# Side-chain changes in a minibinder against a Burkholderia glyoxalase-family protein

The target is a glyoxalase/bleomycin resistance/extradiol dioxygenase family protein from Burkholderia.

Target sequence: MARFQPDGWHTVTPRIVVPDPEHLIEFMRSVFHAQGAFRPGLPAEIRIGDSVVMISGEDGLRDPMPAFLYVYVEDTDLTYRRALAAHAIPLEAPADMPYGDRRAMVKDRWGNTWQIATHQRDLPVDEIRSRLAGGG

Starting binder sequence: MTEEEKKYTKILVAIFLATQDAHQAGDKEKDRKLFDILNKKREEAEEKFGEKIIDFFLENLEIYKEELKQ

Structure prediction before any mutation:
Amino acid sequence: MARFQPDGWHTVTPRIVVPDPEHLIEFMRSVFHAQGAFRPGLPAEIRIGDSVVMISGEDGLRDPMPAFLYVYVEDTDLTYRRALAAHAIPLEAPADMPYGDRRAMVKDRWGNTWQIATHQRDLPVDEIRSRLAGGG
Amino acid sequence: MTEEEKKYTKILVAIFLATQDAHQAGDKEKDRKLFDILNKKREEAEEKFGEKIIDFFLENLEIYKEELKQ
């Protein structure tokens, strides 16, 4: 009997529906070094790092709904610049967040929001709360 | 920046702006075609010159935009 979950997939997988999945896939490849390809008539299985995102077109039953994803990358500033070079709209320039990530945020041409981050430090909850209370 | 890097940078800027114009005009077929061309050309440029071509490209976009404002 096959395992209930395929190797290399996580228990939860985001799915994005857009009118032109091929072009969203190209955005993801150029910005996040995503792996995978458009499949006519089938959902694409697009891998960013250790995670899969499913990309498909409209089928009359599913309406596009903007995604909001937090994506860990090795270099936030570079990934942010790649996104701008691929026509993403900047929402937040790269900055060090109180919780220990360096983070940027963009909106792509399909209305999806991408938070782009690099984890820099593990911080105890008490220190995070202190930084937030200080207006940091 | 080498002469070859300058050539690629100018090409990338031109395609980017043409894609933006097609998008703003609502020309979906041209927009999609140019977006695909831009991404493939940028991938080619990155393979040849590394990540720095992205910086050259974005810097030239900012300069071009400032010139248009004047």
């Amino acid at each position: 009997m096959a395992r209930f979950q395929p190797d290399g997939w996580h228990t939860v997988t985001p799915r994005i529906v857009v009118p032109d999945p091929e072009h969203l896939i190209e955005f993801m490849r150029s910005v996040f070094h995503a792996q995978g390809a458009f499949r006519p008539g089938l959902p694409a299985e697009i891998r960013i790092g250790d995670s899969v995102v499913m990309i498909s077109g409209e089928d009359g039953l599913r309406d596009p709904m903007p995604a909001f994803l937090y994506v860990y990358v090795e270099d936030t500033d570079l990934t942010y610049r790649r996104a701008l070079a691929a026509h993403a709209i900047p929402l937040e320039a790269p900055a060090d967040m109180p919780y220990g990530d360096r983070r940027a945020m963009v909106k792509d041409r399909w209305g999806n929001t991408w938070q782009i981050a690099t984890h820099q430090r593990d911080l105890p909850v008490d220190e995070i709360r202190s930084r937030l209370a200080g207006g940091g | 920046m080498t002469e070859e890097e300058k050539k690629y940078t100018k090409i990338l800027v031109a395609i980017f702006l043409a894609t933006q114009d097609a998008h703003q005009a609502g020309d979906k077929e041209k927009d999609r075609k140019l977006f695909d061309i831009l991404n493939k050309k940028r991938e080619e440029a990155e393979e040849k010159f590394g990540e720095k071509i992205i910086d050259f490209f974005l810097e030239n976009l900012e300069i071009y935009k400032e010139e248009l404002k004047q």

Every structure and every judgment of binding here is computed, not measured.

## 1. Position 57

Changing F to R at position 57, in helix 3, makes predicted binding far weaker. Binder F57 rests against target A85, whereas the variant cannot be placed reliably on the target. A charged group probably suits this small nonpolar patch poorly. The starting design remains the template, the best design so far and the basis for the next change.

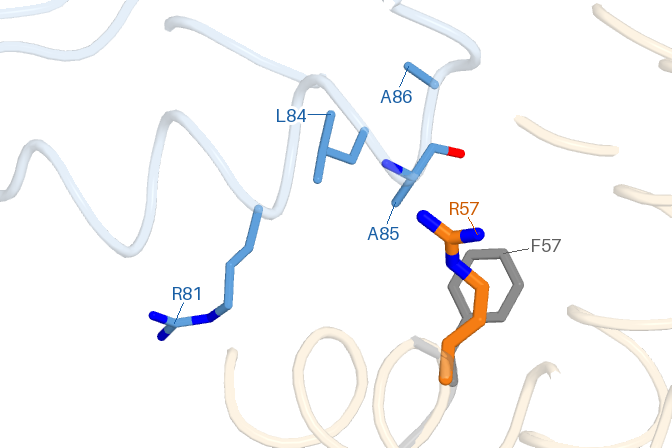
F (gray) to R (orange) at position 57, overlaid on the template's pose, with target R81, L84, A85 and A86 in blue. Each close-up shows one of several predicted models, with close polar atoms joined by dashes; the discussion ignores those that don't recur across predictions.

## 2. Position 16

With F to M at position 16, in helix 1, the variant ranks far worse. Binder F16 lies against target A85 and H87 and makes a backbone hydrogen bond to H87. The M16 variant yields no dependable complex, suggesting that a flexible nonpolar chain cannot replace the flat ring.

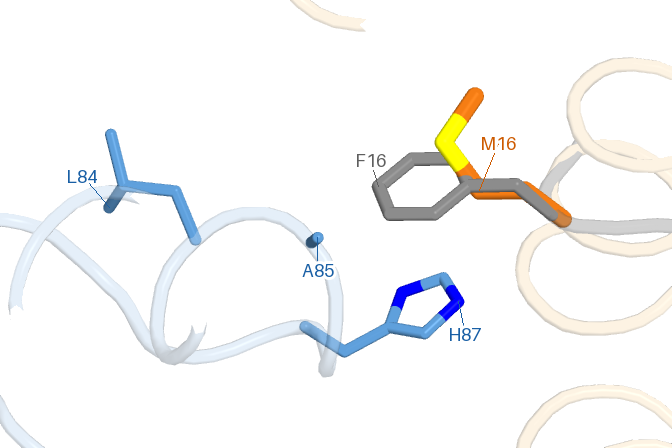
F to M at position 16, overlaid on the template's pose, with target L84, A85 and H87.

## 3. Position 39

N to R at position 39, in helix 2, gives a far poorer predicted binder. Binder N39 only grazes target E26, F27, S30 and A86, yet with arginine the binding mode becomes uncertain. There may be too little room for a long, charged side chain.

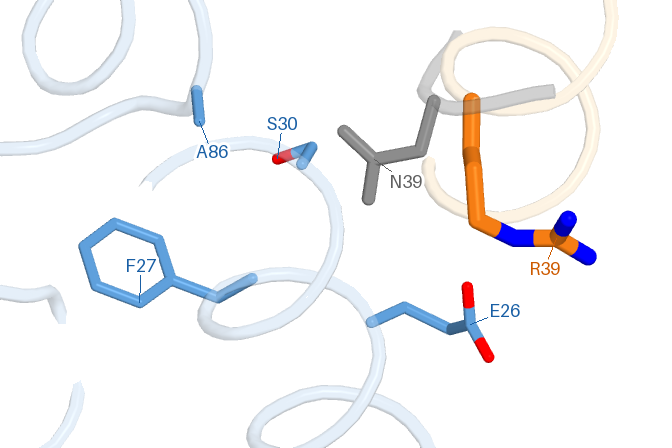
N to R at position 39, with target E26, F27, S30 and A86.

## 4. Position 51

The variant with E to M at position 51, in helix 3, comes out far ahead in the prediction and becomes the template. Binder E51 contacts target L78 and forms a salt bridge with target R82; M51 keeps only the L78 contact. Elsewhere, binder R32 reaches target E22, binder F35 reaches target A86, and binder N39 gains a hydrogen bond to target E26, while binder L58 leaves target A85. The gain may reflect a nonpolar match with leucine, better seating of helix 2, or both.

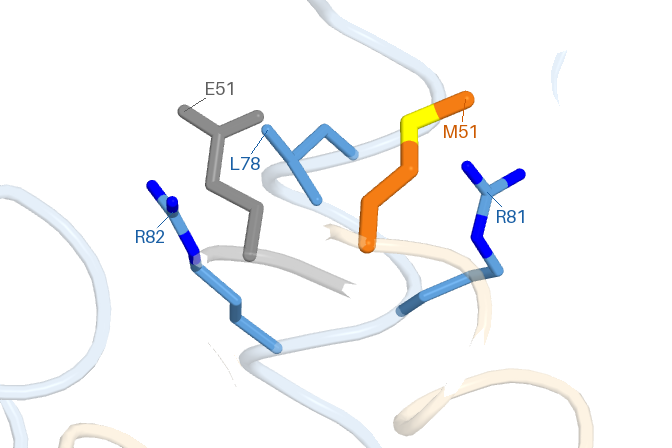
E to M at position 51, with target L78, R81 and R82.

## 5. Position 23

After H to Y at position 23, in helix 1, predicted binding is much weaker. Binder H23 lies against target R109 and hydrogen-bonds to it; tyrosine keeps the contact without the bond. The hydrogen bonds from binder F16 to target H87 and binder N39 to target E26 also disappear, although binder R32 gains a salt bridge with target E22. The larger ring may shift the binder on the target's surface.

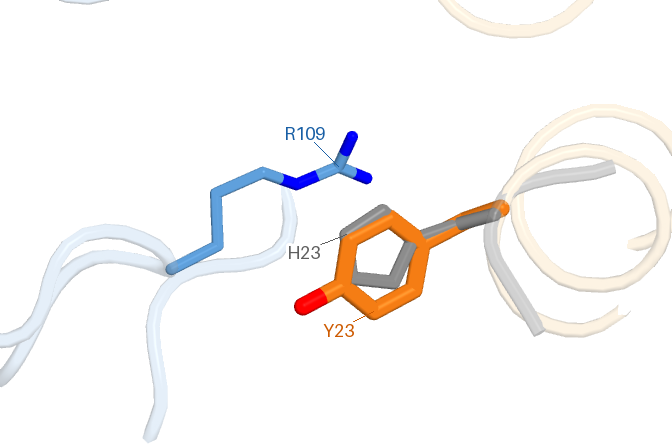
H to Y at binder position 23, with target R109.

## 6. Position 39

A variant carrying N to E at position 39 ranks far worse. In the template, binder N39 hydrogen-bonds to target E26 and S30; with glutamate, no convincing arrangement emerges. Repulsion from E26 is plausible, but since arginine also fares badly, the site seems to prefer a short, neutral polar group.

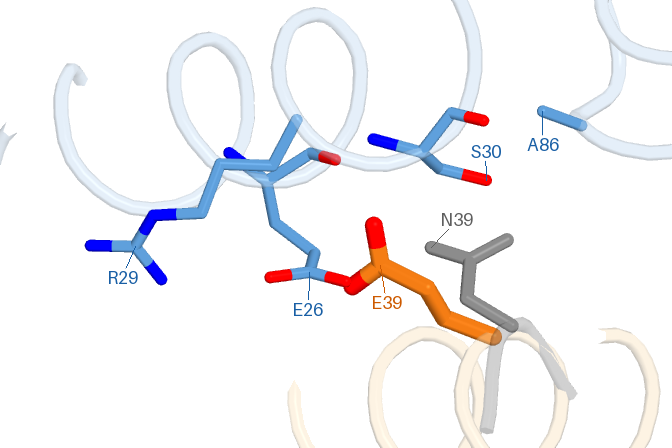
N to E at position 39, overlaid on the template's pose, with target E26, R29, S30 and A86.

## 7. Positions 35, 38 and 55

Together, F to Y at position 35, L to E at position 38 and D to N at position 55 come out behind in the prediction. In helix 2, binder F35 contacts target H23, E26, F27, A86 and H87, whereas the more polar Y35 keeps the histidines and adds target R109. Binder L38 only brushes target A85 and H87, while E38 hydrogen-bonds to H87. In helix 3, neutral N55 replaces the salt bridge to target R81 with a hydrogen bond.

New polar contacts appear elsewhere, including a salt bridge from binder R32 to target D20, but binder F16 loses its backbone bond to target H87. No single change can be assigned the decline.

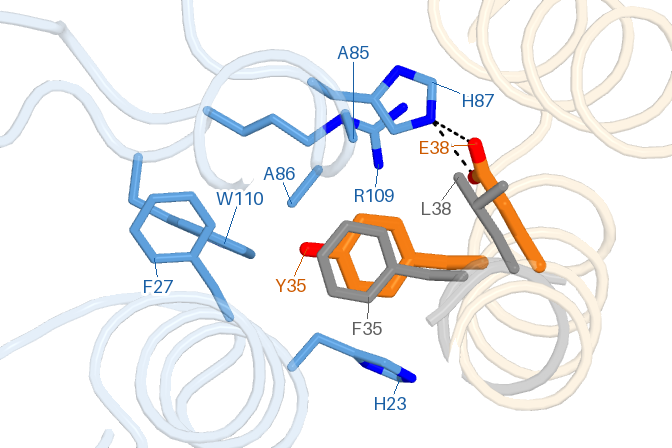
F to Y at position 35 and L to E at position 38, with target residues including H23, F27, H87 and R109.

## 8. Position 42

Changing R to I at position 42, in helix 2, produces a much poorer predicted binder. Binder R42 hydrogen-bonds to the backbone and side chain of target S30 and lies along target R82, despite their like charges. The variant's placement is unresolved, perhaps because isoleucine has neither the reach nor the hydrogen-bond donors of arginine.

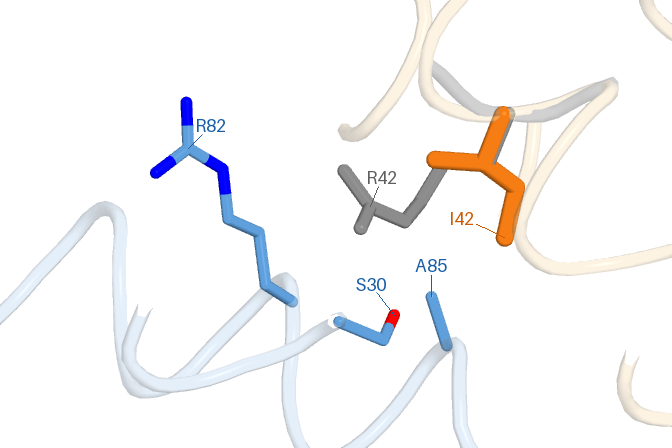
R to I at position 42, overlaid on the template's pose, with target S30, R82 and A85.

## 9. Position 9

With T to I at position 9, in helix 1, the variant ranks better and becomes the template. Neither side chain touches the target consistently, and binder R42 loses its hydrogen bond to the side chain of target S30. The contacts do not explain the gain. Isoleucine might stabilize the binder's own helical fold.

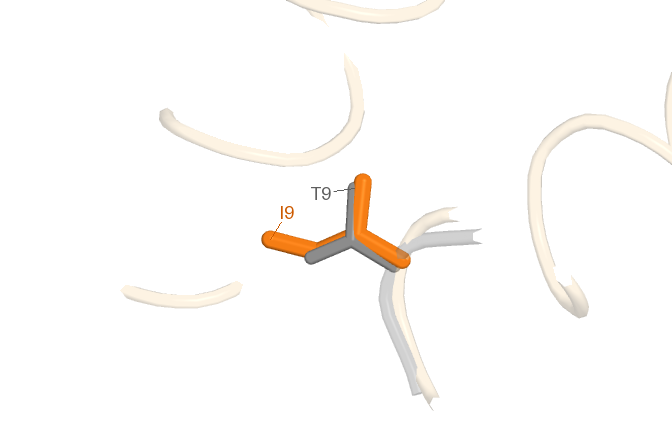
T to I at position 9, with no target residue near enough to draw.

## 10. Positions 32, 46 and 55

Combining R to D at position 32, E to Y at position 46 and D to W at position 55 leaves predicted binding far weaker. In the template, binder R32 contacts target E22 and H23, while binder E46 and D55 form salt bridges with target R82 and R81, respectively. The variant has no trustworthy bound model. Placing an acid near E22 or removing either arginine's acidic partner could be responsible, but these effects cannot be separated.

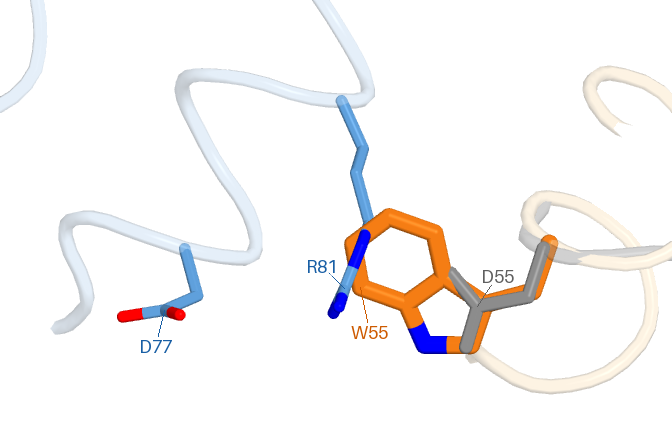
D to W at position 55, overlaid on the template's pose, with target D77 and R81.

## 11. Position 49

F to V at position 49, in helix 2, gives a poorer predicted binder. Neither residue has a lasting contact with the target. Binder R32 gains a salt bridge with target E22, binder R42 recovers its bond to target S30, and binder I54 meets target R82. These additions do not account for the decline; the smaller valine may instead leave a gap within the binder.

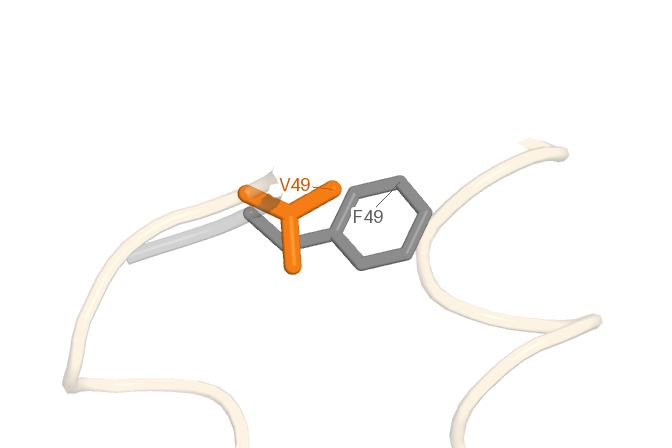
F to V at position 49, with no target residue close enough to show.

## 12. Position 15

I to L at position 15, in helix 1, leaves predicted binding essentially unchanged, and the template is kept. The two side chains are similar in size and chemistry, and neither steadily engages the target. Binder R42 regains its bond to the side chain of target S30 without evident benefit.

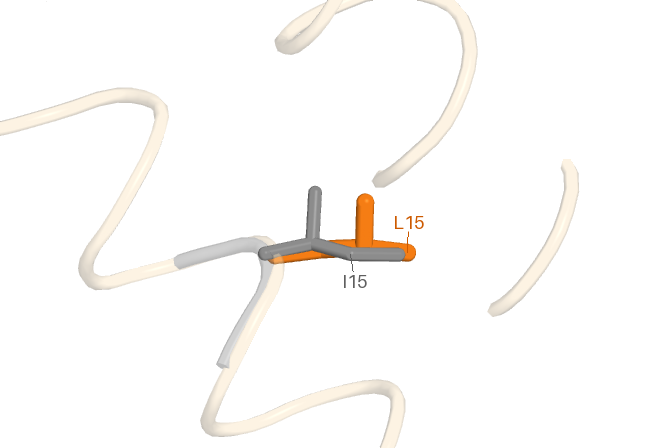
I to L at position 15, with no target residue in drawing range.

## 13. Position 23

The variant with H to E at position 23 comes out far behind in the prediction. Binder H23 rests on target R109 in the template, but E23 forms a salt bridge with target K107, and the binder sits differently. Taken with the tyrosine result, this suggests that the compact histidine ring helps maintain the favored orientation.

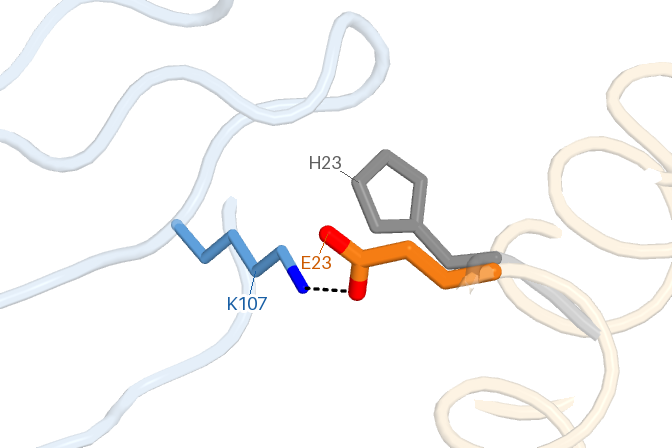
H to E at binder position 23, with the template binder overlaid on the new pose beside target K107.

## 14. Position 32

After R to H at position 32, in helix 2, the variant ranks about level with the template and is not carried forward. Both side chains lie against target E22 and H23. Because histidine is mostly neutral, the contact may matter more here than a full positive charge.

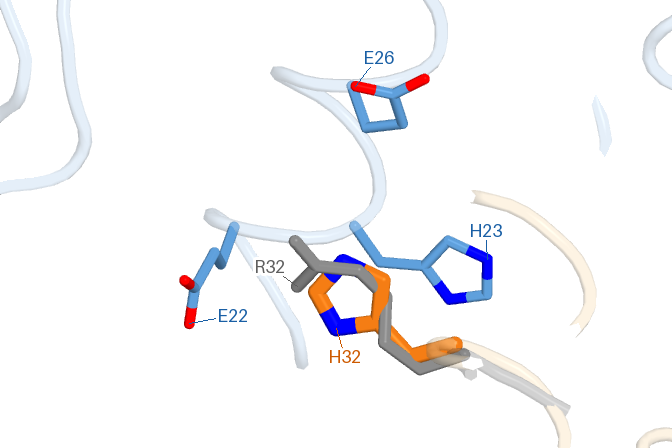
R to H at position 32, with target E22, H23 and E26.

## 15. Positions 11, 15 and 51

Combining I to E at position 11, I to L at position 15 and M to E at position 51 gives a better predicted binder, which becomes the template. Positions 11 and 15, in helix 1, make no persistent target contact before or after. Binder E51 keeps the contact with target L78 and adds a salt bridge to target R81, although it approaches the like-charged target D75. Binder R42 again bonds to the side chain of target S30.

Glutamate at position 51 pairs with target R82 in the starting design, so its value may depend on its surroundings. L15 alone makes little difference in variant 12, and the contributions of E11 and E51 are not isolated.

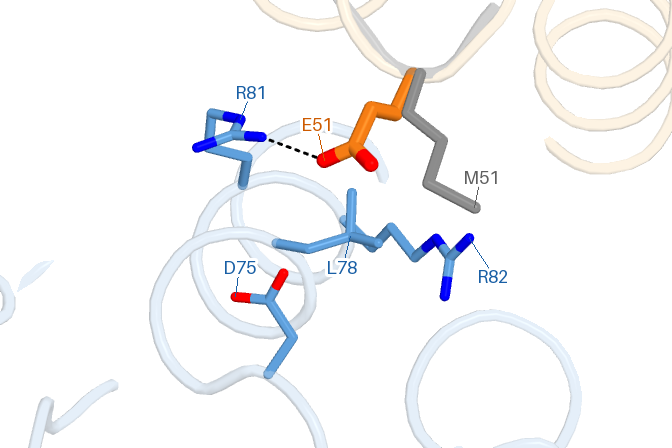
M to E at position 51, with target D75, L78, R81 and R82.

## 16. Position 42

With R to Q at position 42, in helix 2, the variant ranks far worse, and the template is kept. Binder R42 hydrogen-bonds to both the backbone and the side chain of target S30 and rests along target R82, whereas the Q42 variant finds no reliable position on the target. Glutamine can donate hydrogen bonds, yet like isoleucine it fares badly, suggesting that polarity alone is not enough and that arginine's length or charged tip matters here.

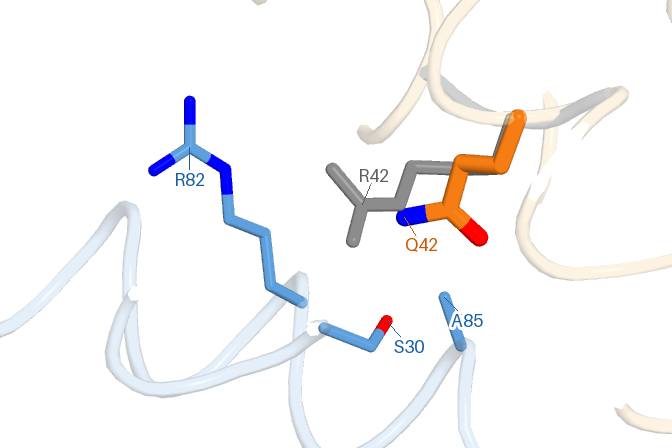
R to Q at position 42, overlaid on the template's pose, with target S30, R82 and A85.

## The resulting design and the target's preferences

Variant 15 is the best design overall and ranks far better than the start.

Final binder sequence: MTEEEKKYIKELVALFLATQDAHQAGDKEKDRKLFDILNKKREEAEEKFGEKIIDFFLENLEIYKEELKQ

It carries T to I at position 9, I to E at position 11 and I to L at position 15, with position 51 back to glutamate. Its interface is predicted with confidence. None of the three altered residues touches the target consistently, so the advantage is probably indirect.

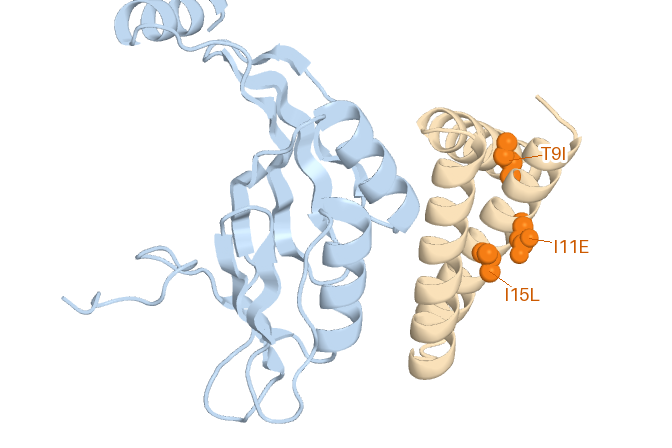
The final complex, with the target pale blue, the binder pale orange and side chains that differ from the start as orange spheres.

The predictions favor aromatic and nonpolar cover for target L84 to H87, supplied by binder F16, F35, F57 and L58, with single changes supporting phenylalanine at positions 16 and 57. They also favor histidine at binder position 23 against target R109, a short neutral amide at position 39 beside target E26 and S30, and arginine at position 42 reaching target S30.

Around these positions, the favored design sets acids against the target's arginines: binder D31 with R109, E43 with R29, E46 with R82, and both E51 and D55 with R81. Position 51 also accepts methionine, and position 32 accepts histidine.

The predictions disfavor methionine at binder position 16, arginine at 57, long charged side chains at 39, tyrosine or glutamate at 23, and shorter neutral side chains at 42. Away from the interface, they prefer isoleucine to threonine at position 9 and phenylalanine to valine at position 49.